The starting design is a 79-residue minibinder that rests its first and fourth helices against the target, the ribosomal processing cysteine protease Prp from Eubacteriales.

Target sequence: MIQITIYKKPDNQYKGFQVIGHADSVEEGADLVCCSVSVLTINLVNSLDTFTDDEFEVTEQEELGLVQVTFKNPLSDKALLLMDSFDLGVHSIEEQYDIWLKVITREV

Starting design: SAPRKFGAIKEMAGAKIKRIRETEDKGEKRRVLLQTRADLRAELRRVENDPELQGDPATYSSSKDFLRFLIDWVEAQLQ

This is the structural model for those sequences.
Amino acid sequence: MIQITIYKKPDNQYKGFQVIGHADSVEEGADLVCCSVSVLTINLVNSLDTFTDDEFEVTEQEELGLVQVTFKNPLSDKALLLMDSFDLGVHSIEEQYDIWLKVITREV
Amino acid sequence: SAPRKFGAIKEMAGAKIKRIRETEDKGEKRRVLLQTRADLRAELRRVENDPELQGDPATYSSSKDFLRFLIDWVEAQLQ
Repeated sequence: MIQITIYKKPDNQYKGFQVIGHADSVEEGADLVCCSVSVLTINLVNSLDTFTDDEFEVTEQEELGLVQVTFKNPLSDKALLLMDSFDLGVHSIEEQYDIWLKVITREV
Repeated sequence: SAPRKFGAIKEMAGAKIKRIRETEDKGEKRRVLLQTRADLRAELRRVENDPELQGDPATYSSSKDFLRFLIDWVEAQLQ
């Protein structure tokens, strides 16, 4: 099971997100979900770093399949678009593969 | 700082999960799982009562979400 938690502020700005877990199954769908989430997450982090000046922290833990991103400030328009795209992508995966992926939105 | 406290929680939990995966003996693995569950539950209680973490709502929520996910994972291994 992979869990993605997206942390939003009351004004629909993002504070960050947390990706945690591994596909613990050898089933084909589990591997596809794990790879898809990894690609979306890596692409998001690289895009934020390449295309925006927004400050953020990335925390990782390999044993847990953890990636945590925390934004320091309100997002620029570019960073907001990238986060909206990520949000759309992970919900689209969950819609088809909800056995292996759970997406949670939390207001913080 | 709240981010620094989450960093410490992450490292502690990572070491415990690694120990579970490295333990081959079925009886010893169950003992390590039970101890890990107890340790993670205790850490969740410490996080829930920590004013510094409470003062950073995003880190507070993510620390709790992290620990709750791991507790659920450990409980699934015990079944």

All structures and binding effects described here are computed predictions, not measurements.

The binder's helix 1 runs past target residues E63, L64, L66 and Q68. Helix 4 lies across the target's strands, meeting Y7, Q18, I20 and R106 among others. Each variant is made from, and compared with, the working design, meaning the best one so far.

Q: Binder F69, on helix 4, rests against the target's Q3, I20 and G21. What does F69I do?

A: Predicted binding is far weaker, and the variant cannot be placed reliably on the target. A short, branched side chain probably cannot cover the patch as the flat ring does.

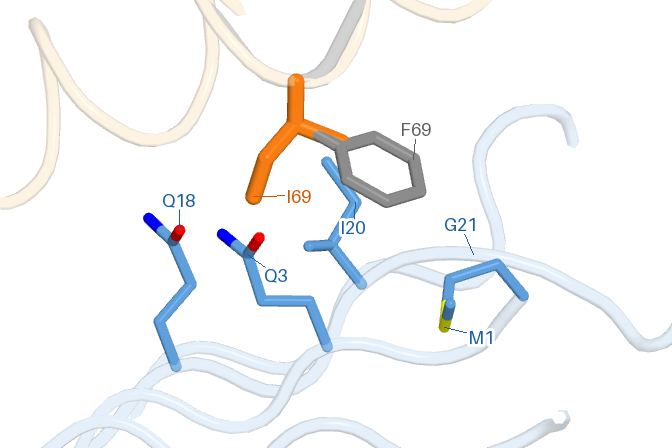
F69I overlaid on the working design's pose, with the old side chain gray, the new one orange and target residues including Q3, I20 and G21 blue. The close-ups each come from a single predicted structure, whose polar contacts are dashed; the text follows the consensus of the predictions, so the two can differ.

Q: How does F69M, which offers that same patch a flexible chain, compare?

A: It is inferior by the score. The binder sits differently, with M69 against the target's Y7, Q68 and T70 and a backbone hydrogen bond to Q18. This suggests that methionine does not hold the ring's original site.

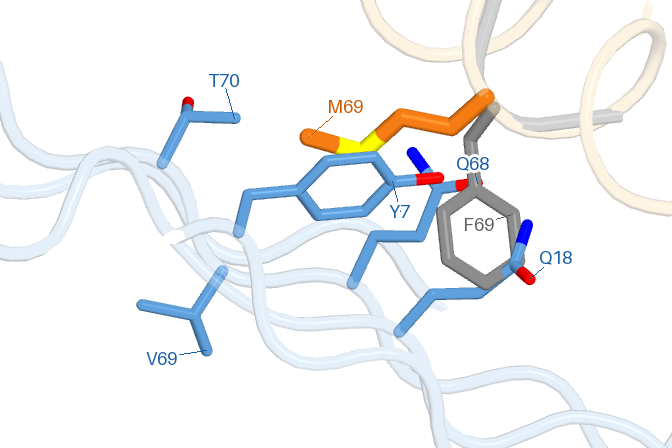
F69M near target Y7, Q18, Q68 and T70, with the earlier binder overlaid on the variant's pose.

Q: Binder D65, on helix 4, hydrogen-bonds to target Y7 and lies against R106 in a salt bridge. What follows from D65Q?

A: This variant is far less likely to bind, by the model, and has no dependable pose. Glutamine is neutral and longer, so it gives up the salt bridge and may misplace the bond to Y7.

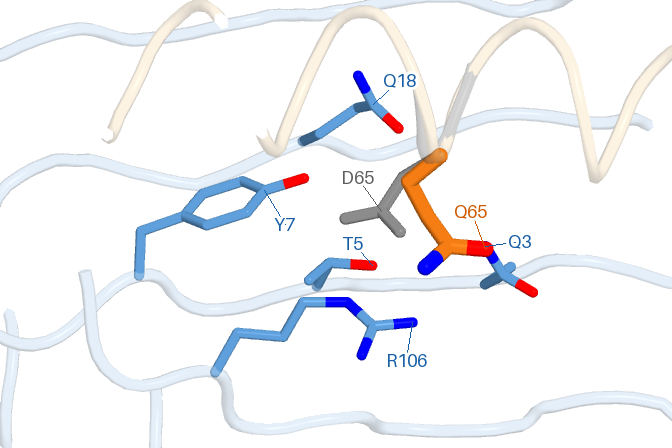
D65Q overlaid on the working design's pose, near target T5, Y7 and R106.

Q: What if F69T sets a small polar residue where the binder's ring meets target Q3, I20 and G21?

A: The substitution is predicted to be very damaging, leaving the binder's placement uncertain. Threonine likely supplies too little nonpolar surface for I20.

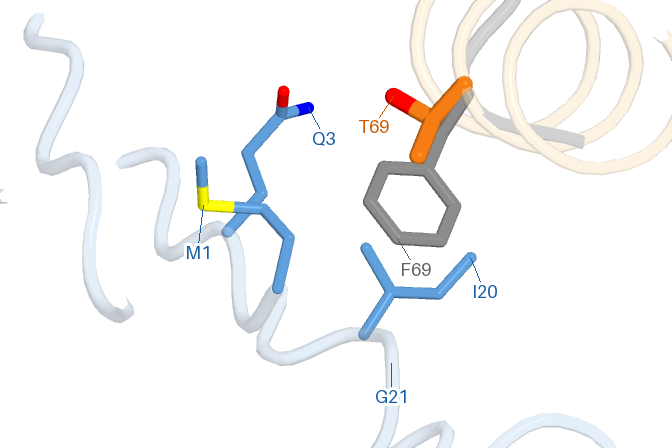
F69T overlaid on the working design's pose, beside target M1, Q3, I20 and G21.

Q: Binder G14, on helix 1, only grazes the target's Q61, E63 and L64. How does G14W fare?

A: It is expected to be a much weaker binder. No trustworthy pose emerges, but the large, rigid indole may be more than this space can take.

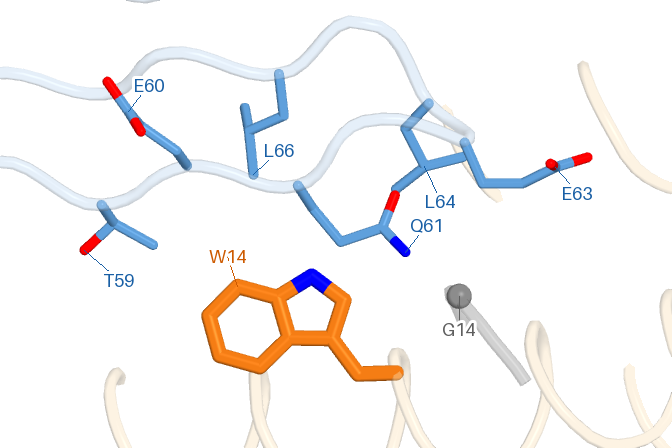
G14W among target residues including Q61, E63, L64 and L66.

Q: F69L keeps a hydrophobic side chain at the binder position facing target Q3, I20 and G21. What is the result?

A: Predicted binding is much weaker, with no convincing arrangement of the two proteins. Taken with the other substitutions here, this implies that the ring's shape matters beyond its hydrophobicity.

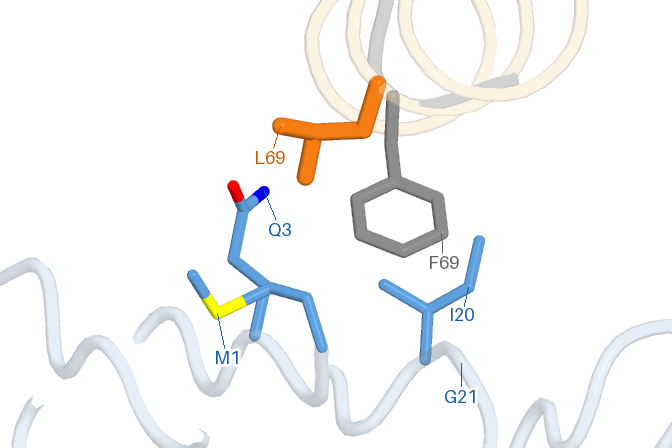
F69L overlaid on the working design's pose, with target M1, Q3, I20 and G21.

Q: What happens when D65W puts an aromatic ring in place of the binder's link to target Y7 and R106?

A: The variant is far inferior by the score, and its pose is unresolved. Like glutamine, tryptophan is uncharged and larger than aspartate, which points to a need for a compact acid. The starting design is still the working design.

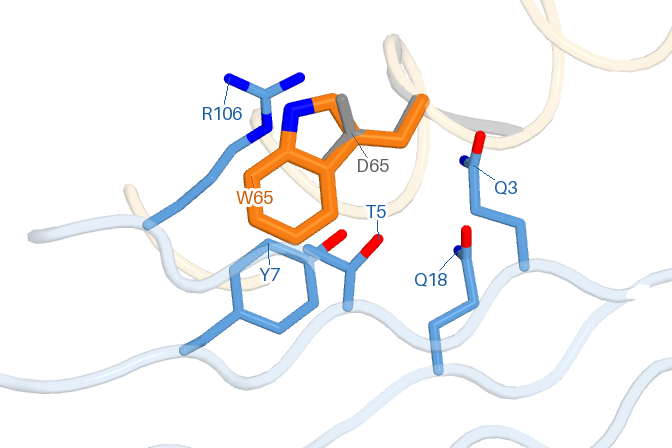
D65W overlaid on the working design's pose, near target Y7, Q18 and R106.

Q: G14M adds a long, unbranched side chain where the binder's glycine skims target Q61, E63 and L64. How does it compare?

A: Predicted binding is far stronger, and G14M enters the working design. M14 nestles against all three residues, probably bending to fill a space that tryptophan cannot fit. Binder F6 also gains contact with target T59. The binder's K18 contact and R21 backbone-directed hydrogen bond with target E63 drop out, as does binder L70's contact with target I20.

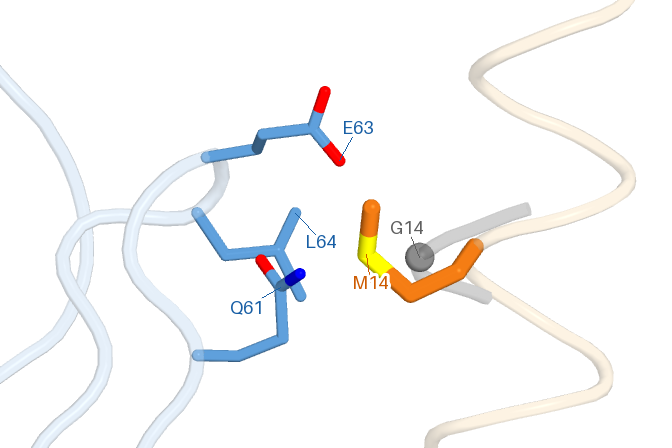
G14M beside target Q61, E63 and L64.

Q: Binder A58, on helix 4, touches target K15. What does A58L change?

A: The substitution is predicted to be advantageous and is carried forward. L58 reaches target Y7 and T70 as well as K15, plausibly burying more nonpolar surface. That appears to outweigh losing binder F6's contact with target T59 and a hydrogen bond from binder K10 to the target's E60 backbone.

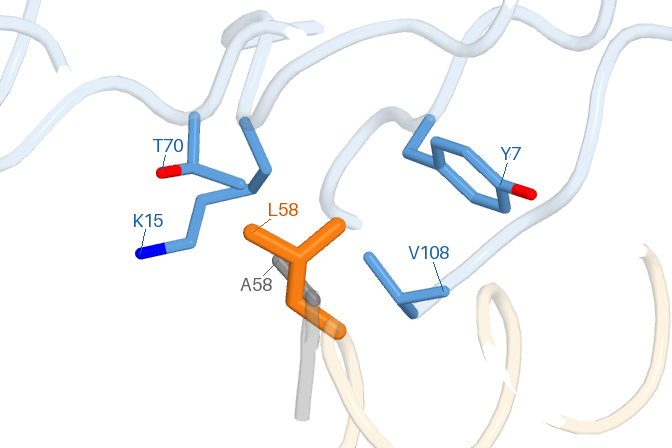
A58L with target Y7, K15, T70 and V108.

Q: Binder F66, on helix 4, sits against the target's hydrophobic I20, L64 and L66. What comes of F66A?

A: This variant is more likely to bind, by the model, and becomes the working design. A66 scarcely reaches target Q18 and I20, but binder F6 now meets target T59 and L66, and binder A13 meets target L64. Removing the ring may let helix 1 settle closer.

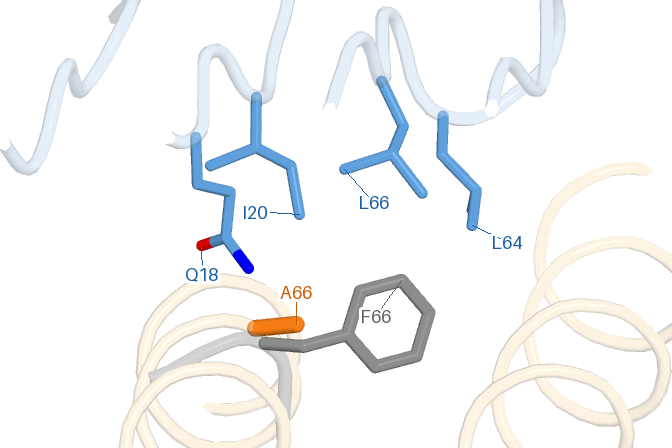
F66A near target Q18, I20, L64 and L66.

Q: Binder S62, on helix 4, touches target Y7, makes a backbone hydrogen bond with Q18 and hydrogen-bonds to Q68. How does S62Q fare?

A: It is expected to be a far weaker binder. Q62 keeps those interactions and adds packing against Q18. Binder F6 loses target T59 and L66, while binder K10 trades packing for a hydrogen bond at T59. The contacts alone do not explain so large a drop, though crowding is possible.

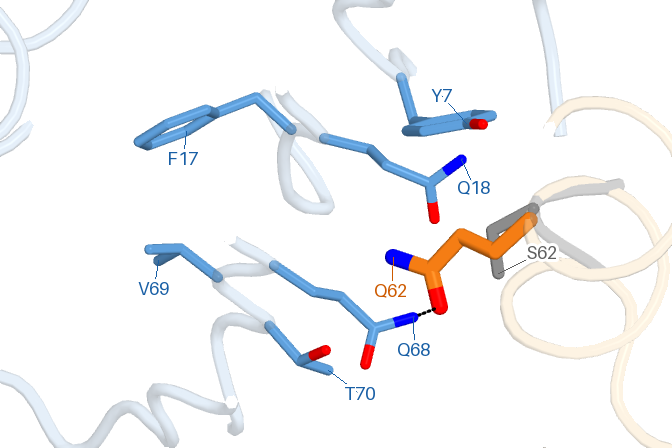
S62Q among target Y7, Q18, Q68 and T70.

Q: Binder K10, on helix 1, now lies along target T59, Q61 and L66. What is the effect of K10L?

A: It is predicted to be tolerated, with no real change, so the working design keeps lysine. L10 touches only L66, which binder F6 no longer reaches. The positive charge seems to matter little.

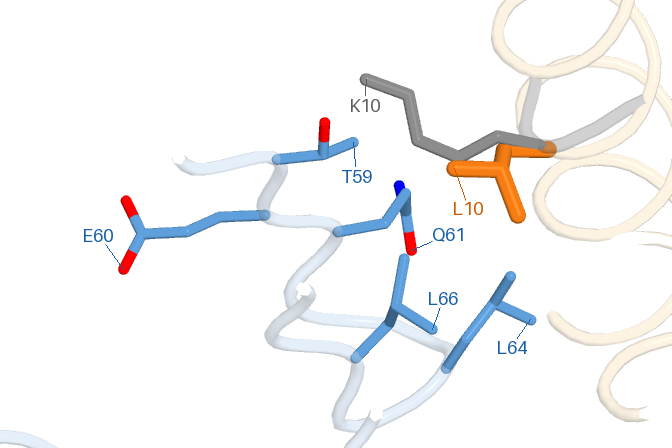
K10L near target T59, Q61 and L66.

Q: Binder L58 contacts target Y7, K15 and T70. What if L58D introduces an acid there?

A: Predicted binding is much weaker. D58 forms a salt bridge with K15 but loses the leucine's packing. An ion pair probably cannot repay both that loss and the cost of stripping water from a carboxylate.

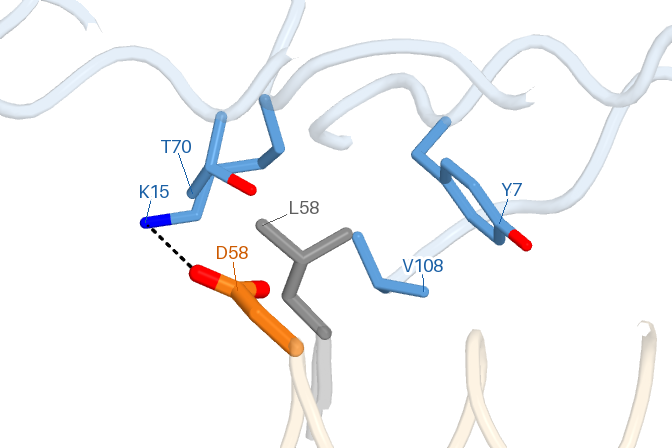
L58D with target Y7, K15, T70 and V108.

Q: Binder F69 now covers target M1 along with Q3, I20 and G21. What does F69Y do?

A: The two designs are about level by the score, and phenylalanine stays. Y69 still covers Q3, I20 and G21 and hydrogen-bonds to the backbone of M1. The shared ring appears to do the work, with the hydroxyl adding little.

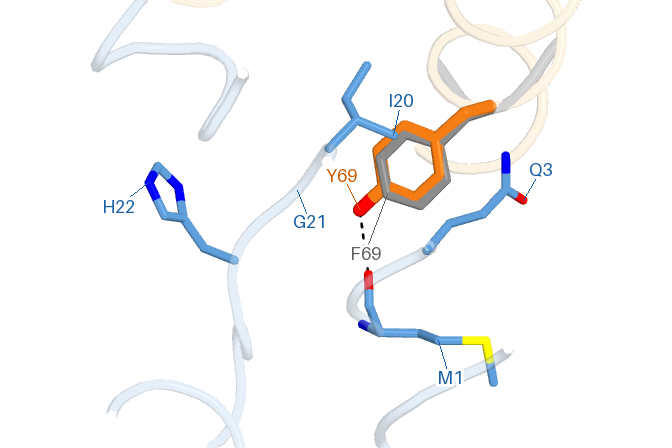
F69Y beside target M1, Q3, I20 and G21.

Q: Binder S61, on helix 4, leans on target Y7. How does S61E compare?

A: Predicted binding is essentially unchanged, and the substitution is not kept. E61 lies against target R106 and V108 instead. Any benefit may be offset as binder R68 comes near the likewise positive R106 and binder W73 loses its hydrogen bond to target D24.

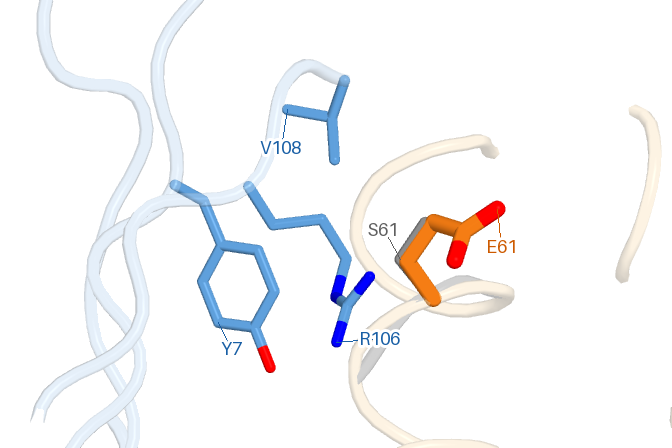
S61E near target Y7, R106 and V108.

Q: K10R keeps the charge of the binder lysine that contacts target T59, Q61 and L66. What follows?

A: The variant is about as likely to bind, by the model, so the working design stands. R10 touches T59 and L66, while binder F6 loses both. As with leucine, the position seems permissive.

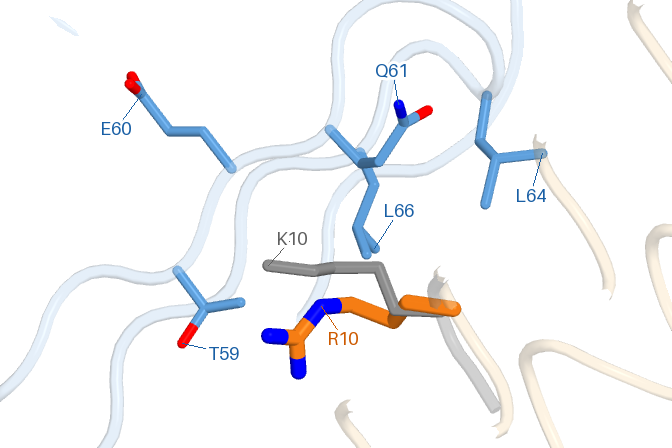
K10R beside target T59, Q61 and L66.

The best design overall carries G14M, A58L and F66A. Its interface is modelled with confidence, and it is expected to be a far stronger binder than the start.

Final design: SAPRKFGAIKEMAMAKIKRIRETEDKGEKRRVLLQTRADLRAELRRVENDPELQGDPLTYSSSKDALRFLIDWVEAQLQ

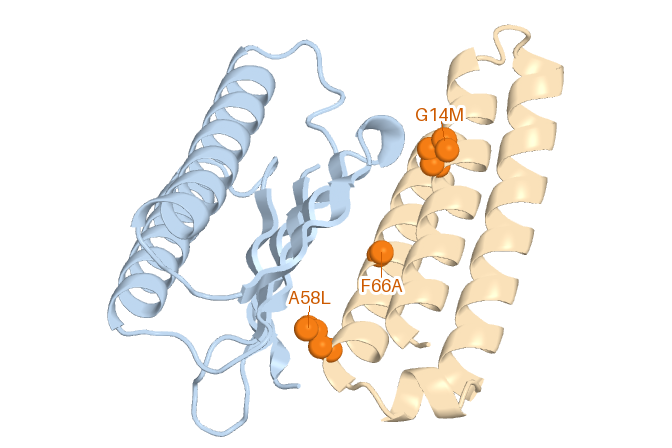
The whole final complex, with the target pale blue, the binder pale orange and the side chains that differ from the start as orange spheres.

Against this target, the predictions favor a binder whose helix 4 presents phenylalanine or tyrosine at 69 over target Q3, I20 and G21, aspartate at 65 for target Y7 and R106, and a small serine at 62 beside target Q18 and Q68. They also favor leucine at 58 against target Y7, K15 and T70, and alanine over phenylalanine at 66. On helix 1, they prefer a flexible, nonpolar methionine at 14, near target Q61 and E63. Binder positions 10 and 61 accept the alternatives tried.

The choices to avoid, by the same predictions, are nonaromatic residues at 69, larger neutral residues at 65, glutamine at 62, aspartate at 58 and tryptophan at 14.